Side-chain replacements in a minibinder for a Winslowiella adhesion domain

The target is a fimbrial-type adhesion domain-containing protein from Winslowiella, possibly just one domain of it.

Target sequence: MVMLYAAGVQAEIIMDGGEINFTGRVVSQPCVVAPDSADIDVDMGRISKQDLLQNGKSQTKNFSIRLTNCNTSTVQSVRVTFSGNEDSKLPGRLDITGDADGAAIRLLNQDGSAIIINNPAQGIPLNDGENTLNFGAYLEAQPATELVTGNYAASANFILSYQ

Starting minibinder sequence: DIEAYKGLSFPEKLMVMFEIYDYYNEEGDEETKAEIYKIAGEFFQELIKIMKANPDYQSPEVQEEMGNLALEKLEKMEKVMEKFRERQ

Here is the predicted structure of the unmutated complex.
Amino acid sequence: MVMLYAAGVQAEIIMDGGEINFTGRVVSQPCVVAPDSADIDVDMGRISKQDLLQNGKSQTKNFSIRLTNCNTSTVQSVRVTFSGNEDSKLPGRLDITGDADGAAIRLLNQDGSAIIINNPAQGIPLNDGENTLNFGAYLEAQPATELVTGNYAASANFILSYQ
Amino acid sequence: DIEAYKGLSFPEKLMVMFEIYDYYNEEGDEETKAEIYKIAGEFFQELIKIMKANPDYQSPEVQEEMGNLALEKLEKMEKVMEKFRERQ
């Protein structure tokens, strides 16, 4: 990723017998996404059809996005938007692909409240330096739909919006 | 106010979108919330496409493109807000 600068810092170069002044503005990102958070894999593990039918959902798996070099001088919080294919039967959940069917993925804020796919999650306060953004995911059975066992996958992109 | 939005930078337009989103997430009826969620979803799905196509999305040209997208979605949100107010 290449960050473009609009130069915004007063710079001064002084030469013998003369004076040359430069003006401009440097623009920076508020945080850097840690390299190990650029591509996140969440292993949902083996999920029992019987548990899913009985409970309606799997156990929650936690995952995180790690941010480094955060500068809170101009922004104090961040929101994550997980973008992906919305499930056809469960609004706001992430669609799955593969051999399994009859379920979708629910994403969760740190407090356990629902994240709506393609919509901003709850704002998270930032500290200078390193920040860890914590989320959860579970597999949820679709209502009135036959649950088909098999391997499955899902994917989403994320966008960080600073405030 | 649609005219007020036109003068805002992309980050400012996004801030307004979040304010509208949060307000109707809390105060809206189910129809209004669903419409706002749909518009927000369309916005973010299109935004990621722009960002993927333009690694230098901080450039003035890409910021303007993202701002135009945000303006389009803010105009849609204003129509939803107007319908909600008429029902009150």

All structures and changes in binding described here are computed predictions, unconfirmed by measurement.

1. The starting binder is the first template, the best design so far. Would replacing its Y with F at position 21, in helix 2, be worthwhile? No, predicted binding declines. Y21 hydrogen-bonds to target N119 and rests against N119 and P120. Phenylalanine keeps the packing but lacks the hydroxyl, so the bond disappears, and the binder shifts on the target. That polar link probably helps position it.

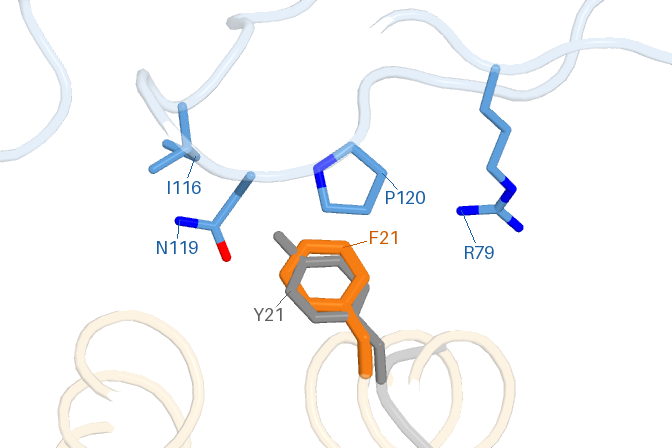
Y to F at binder position 21 near target R79, I116, N119 and P120, with the old side chain gray, the new one orange and the target's residues blue. Here and below, any dashes link polar atoms that lie close in one sampled model; the description keeps to bonds found in a majority of the models.

2. Do F to W at position 18 in helix 2 and F to Y at position 44 in helix 3 together strengthen, weaken or preserve binding? They weaken it greatly, by this estimate. In the template, F18 lies against target R79, P120, S161 and Q163, and F44 against T81 and P120. The variant cannot be placed reliably, so its contacts are unknown. Enlarging both rings may crowd the area around P120, but neither replacement can be singled out.

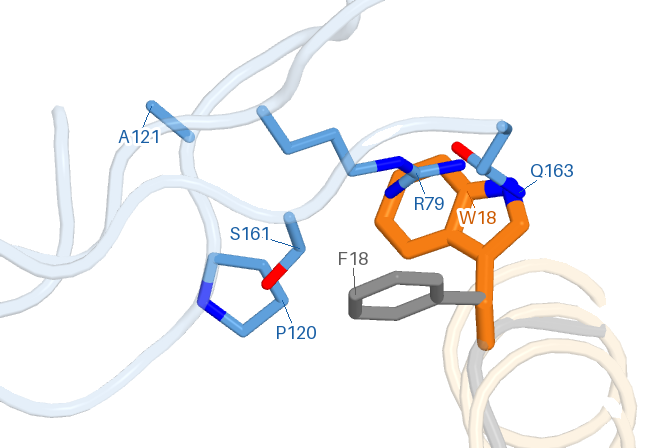
F to W at position 18, with the variant overlaid on the template's pose, near target R79, P120, A121, S161 and Q163.

3. Is the variant with Y to Q at loop position 57 an improvement over the template? Yes, a predicted improvement, and it becomes the template. Y57 only grazes target Q29, and Q57 only grazes R25 and V26. However, the binder repositions: its M51 gains packing against target R25 and V26, while its K52 loses a hydrogen bond to N157. The benefit may come from this new seating more than from the glutamine's own contacts.

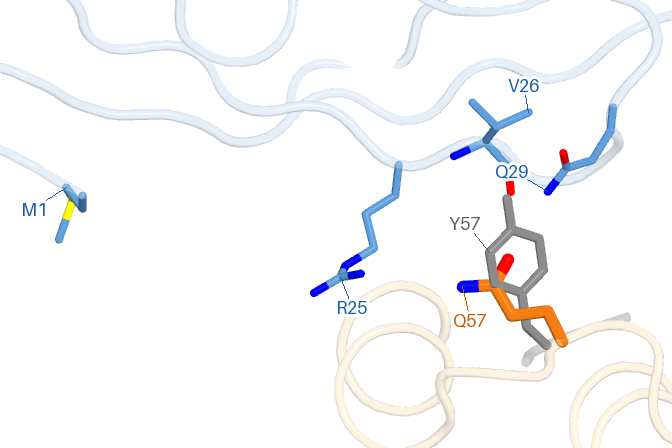
Y to Q at position 57, near target M1, R25, V26 and Q29.

4. Would D to F at position 22 in helix 2, with K to E at position 38 in helix 3, be worth keeping? No, predicted binding falls sharply. D22 forms a salt bridge with target R79, whereas F22 merely packs against R79 and P120. Binder Y37 also loses its backbone hydrogen bond to target N119. Neither residue at 38 holds a lasting contact, so the missing salt bridge is the likelier cause, though the charge reversal at 38 could contribute.

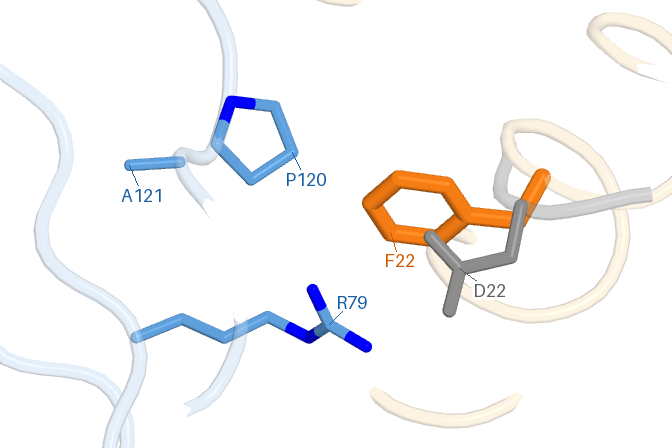
D to F at position 22, near target R79, P120 and A121.

5. What is the best estimate for F to M at position 18: stronger, weaker or unchanged binding? Weaker, by this estimate. Methionine still reaches target P120 but gives up R79, S161 and Q163, and new packing between binder L47 and target I159 does not make up for it. A flexible chain seems to cover this patch less well than a flat ring.

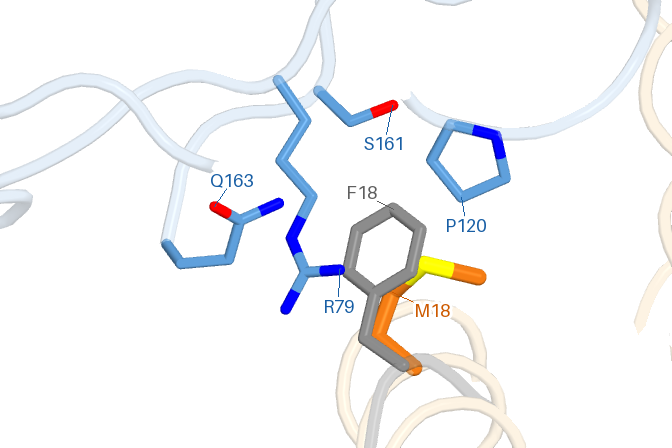
F to M at position 18, near target R79, P120, S161 and Q163.

6. Does F to Y at position 44, on its own, improve on the template? No, it is a large step backward in the prediction. Y44 still sits against target T81 and P120, and binder Y37 even gains packing on N119, so the contacts do not explain the loss. The added hydroxyl may be poorly accommodated at this site. This replacement could also account for the result of variant 2, leaving the tryptophan's effect unresolved.

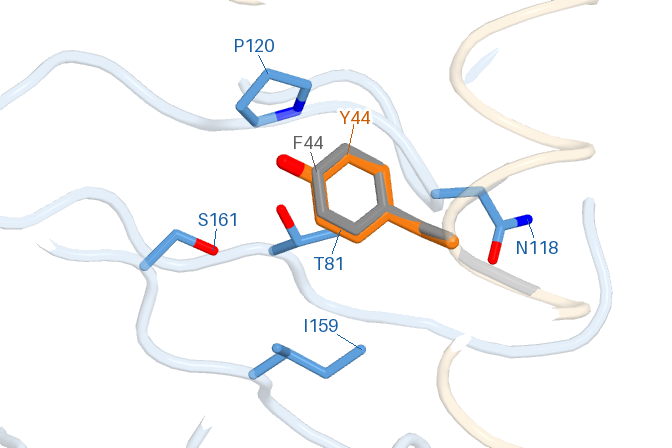
F to Y at position 44, near target T81, N118, P120, I159 and S161.

7. Would F to Y at position 10, in helix 2, be worth adopting? Yes, predicted binding improves, and this variant is the new template. F10 only brushes target V27, while Y10 settles against it, and binder F44 gains contact with I159. No hydrogen bond to the target appears for the hydroxyl, so closer packing is the more plausible explanation.

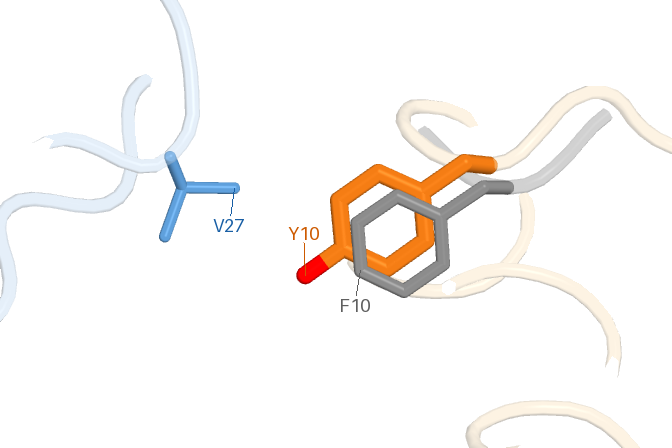
F to Y at position 10, near target V27.

8. Do I to V at position 48 and M to L at position 51, both in helix 3, strengthen, weaken or preserve binding? They strengthen it, by this estimate, and both enter the template. The shorter V48 keeps target N157 and I159 but lets go of R25. L51 keeps R25 but gives up methionine's contacts with V26, V27 and I159. Lost contacts do not explain a gain; perhaps the more compact side chains let the helix sit more comfortably. Neither replacement can take the credit alone.

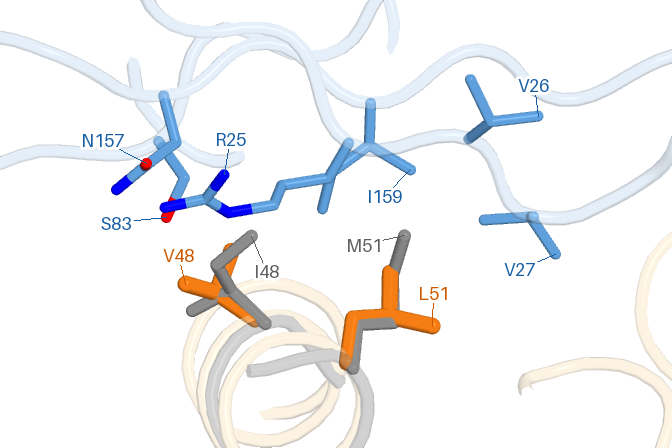
I to V at position 48 and M to L at position 51, near target R25, V26, V27, S83, N157 and I159.

9. Is the variant with E to R at position 19, in helix 2, better than the template? No, it is predicted to be on par, so the template stays. Neither side chain touches the target consistently, which probably explains why reversing the charge matters so little. Binder Q57 gains a hydrogen bond to the backbone of target V27, with no evident benefit.

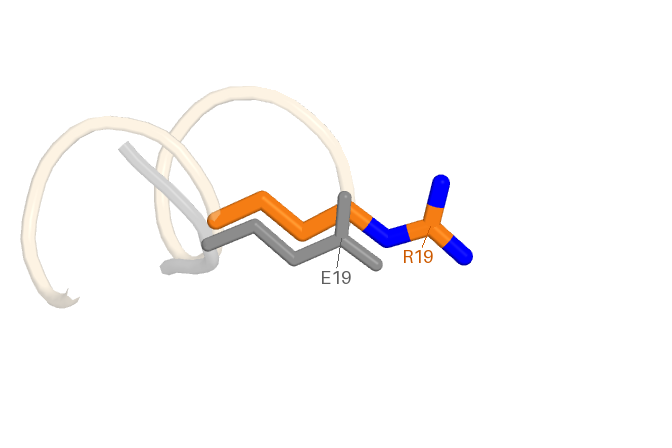
E to R at position 19, with no target residue near enough to draw.

10. Would F to I at position 18, combined with E to R at position 19, be worth keeping? No, predicted binding drops steeply. I18 retains target R79 and P120 but misses S161 and Q163, and R19 again has no stable partner. The binder shifts, and its K52 leaves target R25. Since the replacement at 19 is neutral alone, the likely cause is the isoleucine, whose branched side chain lacks the ring's reach.

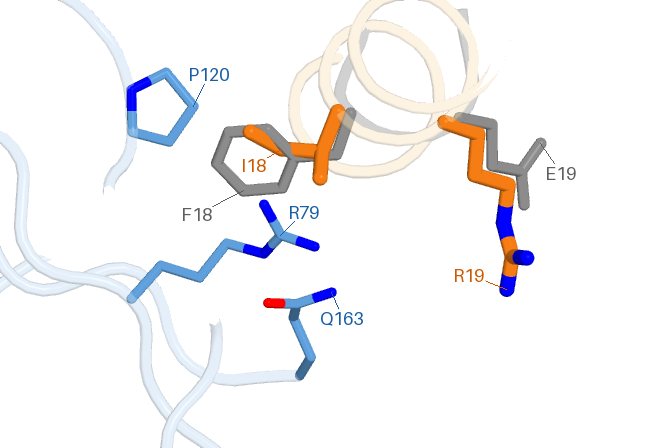
F to I at position 18 and E to R at position 19, with the old binder overlaid on the new pose, near target R79, P120 and Q163.

11. How does binding respond to Y to W at position 37 together with Q to M at position 45, both in helix 3? It weakens greatly, by this estimate. W37 preserves tyrosine's packing on target I116 and the backbone hydrogen bond to N119. M45, however, loses glutamine's contact with N118. Farther along the helix, binder L47 parts from target I159 and V48 from N157. Either the bulkier ring or the loss of the polar amide could be unsettling the helix.

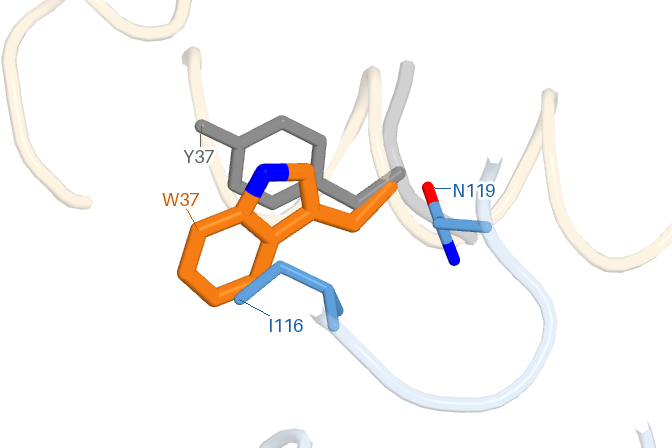
Y to W at position 37, near target I116 and N119.

12. Is V to M at position 48 an improvement over the template? No, it is a predicted step backward. Methionine touches the same target residues as valine, N157 and I159, but binder K52 separates from target R25. That removes both some packing and a close approach of positive charges, so its effect is ambiguous. The longer side chain may simply fit less well against the target's strand.

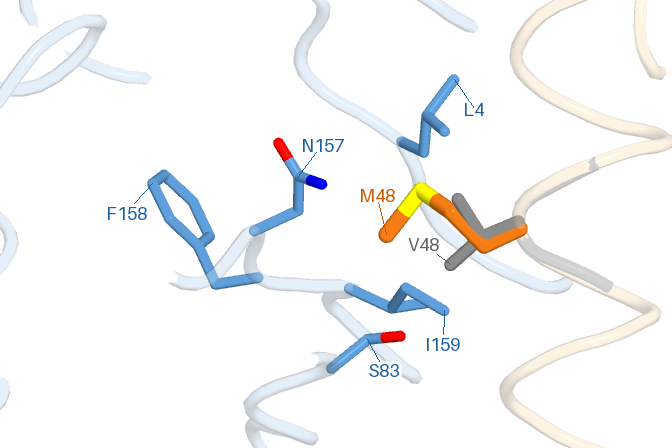
V to M at position 48, with the old binder overlaid on the new pose, near target L4, S83, N157, F158 and I159.

13. Would Y to F at position 21 be worth adopting in the present template? No, predicted binding declines steeply. Y21 still hydrogen-bonds to target N119 and packs against N119 and P120, whereas the variant has no dependable placement from which to read contacts. Together with variant 1, this suggests that the hydroxyl is an important anchor in both backgrounds.

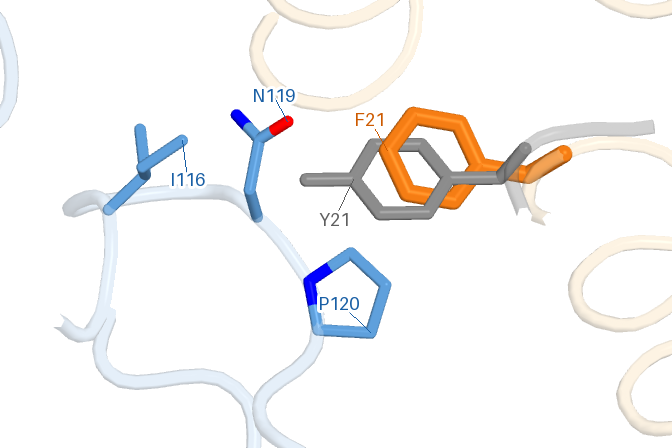
Y to F at position 21, with the variant overlaid on the template's pose, near target I116, N119 and P120.

14. Does F to T at position 18 strengthen, weaken or preserve binding? It weakens it severely, by this estimate, and the modelled arrangement of the complex becomes uncertain. Small, polar threonine is unlikely to span target R79, P120, S161 and Q163 as phenylalanine does. Like the methionine and isoleucine variants, it points to a need for the broad ring.

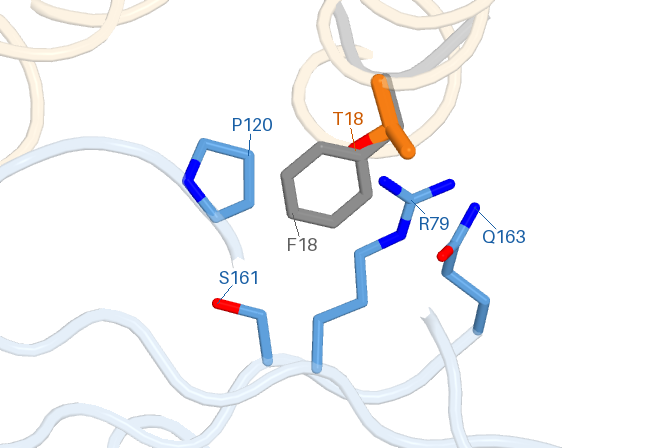
F to T at position 18, with the variant overlaid on the template's pose, near target R79, P120, S161 and Q163.

15. Is the variant with L to I at position 51 better than the template? No, the prediction puts it about level, and leucine stays. Both isomers rest against target R25, although binder L47 loses contact with I159 in the variant. The position seems to tolerate either branching pattern in a hydrophobic side chain of this size.

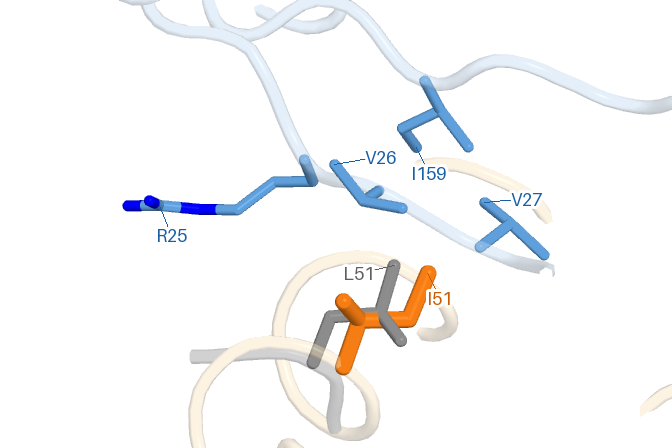
L to I at position 51, near target R25, V26, V27 and I159.

16. Would Q to E at loop position 58 be worth keeping? No, predicted binding declines. Q58 lightly touches target V27, S28 and Q29, while E58 packs against V27, and binder K52 moves away from target R25. Placing a negative charge against a nonpolar valine, with no salt bridge in return, may be the cost.

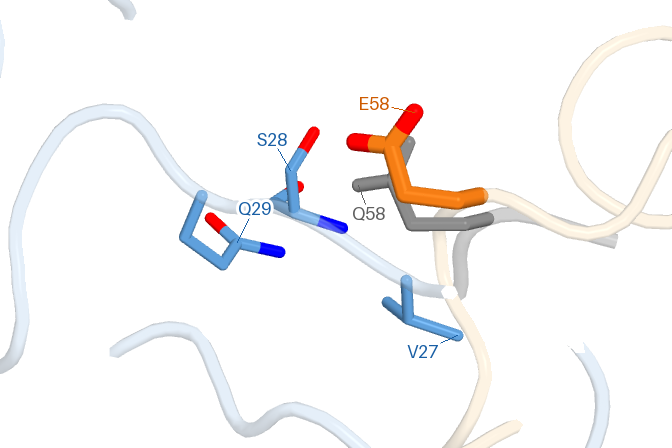
Q to E at position 58, with the old binder overlaid on the new pose, near target V27, S28 and Q29.

The best design overall is variant 8, which carries F to Y at position 10, I to V at 48, M to L at 51 and Y to Q at 57. It is predicted to bind far better than the starting design, with a confidently modelled interface.

Final sequence: DIEAYKGLSYPEKLMVMFEIYDYYNEEGDEETKAEIYKIAGEFFQELVKILKANPDQQSPEVQEEMGNLALEKLEKMEKVMEKFRERQ

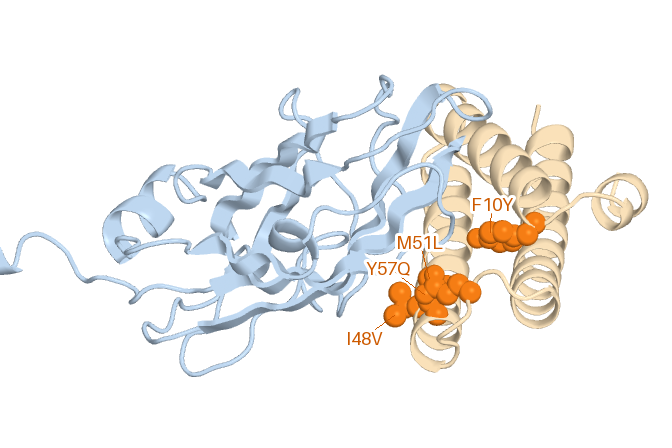
The whole final complex, with the target pale blue, the binder pale orange and the side chains that differ from the start as orange spheres.

For this target, the predictions favor a binder that surrounds P120 with aromatic rings, supported by polar anchors. Binder F18 spans target R79, P120, S161 and Q163, and F44 covers T81, P120 and I159. Y21 supplies a hydrogen bond to N119, and acidic D22 pairs with R79. Binder Y37 and Q45, tested only together, are best retained against target I116, N119 and N118.

Along target N157, I159 and R25, the predictions favor compact hydrophobic side chains: valine at binder position 48, beside L47, and leucine or isoleucine at 51. At the neighboring target loop, they favor Y10 against V27, Q57 hydrogen-bonded to the backbone of V26 in the final model, and neutral glutamine at 58. They argue against removing the ring at 18 or the hydroxyl at 21, adding a hydroxyl at 44, placing methionine at 48 or glutamate at 58 and, probably, giving up the acid at 22.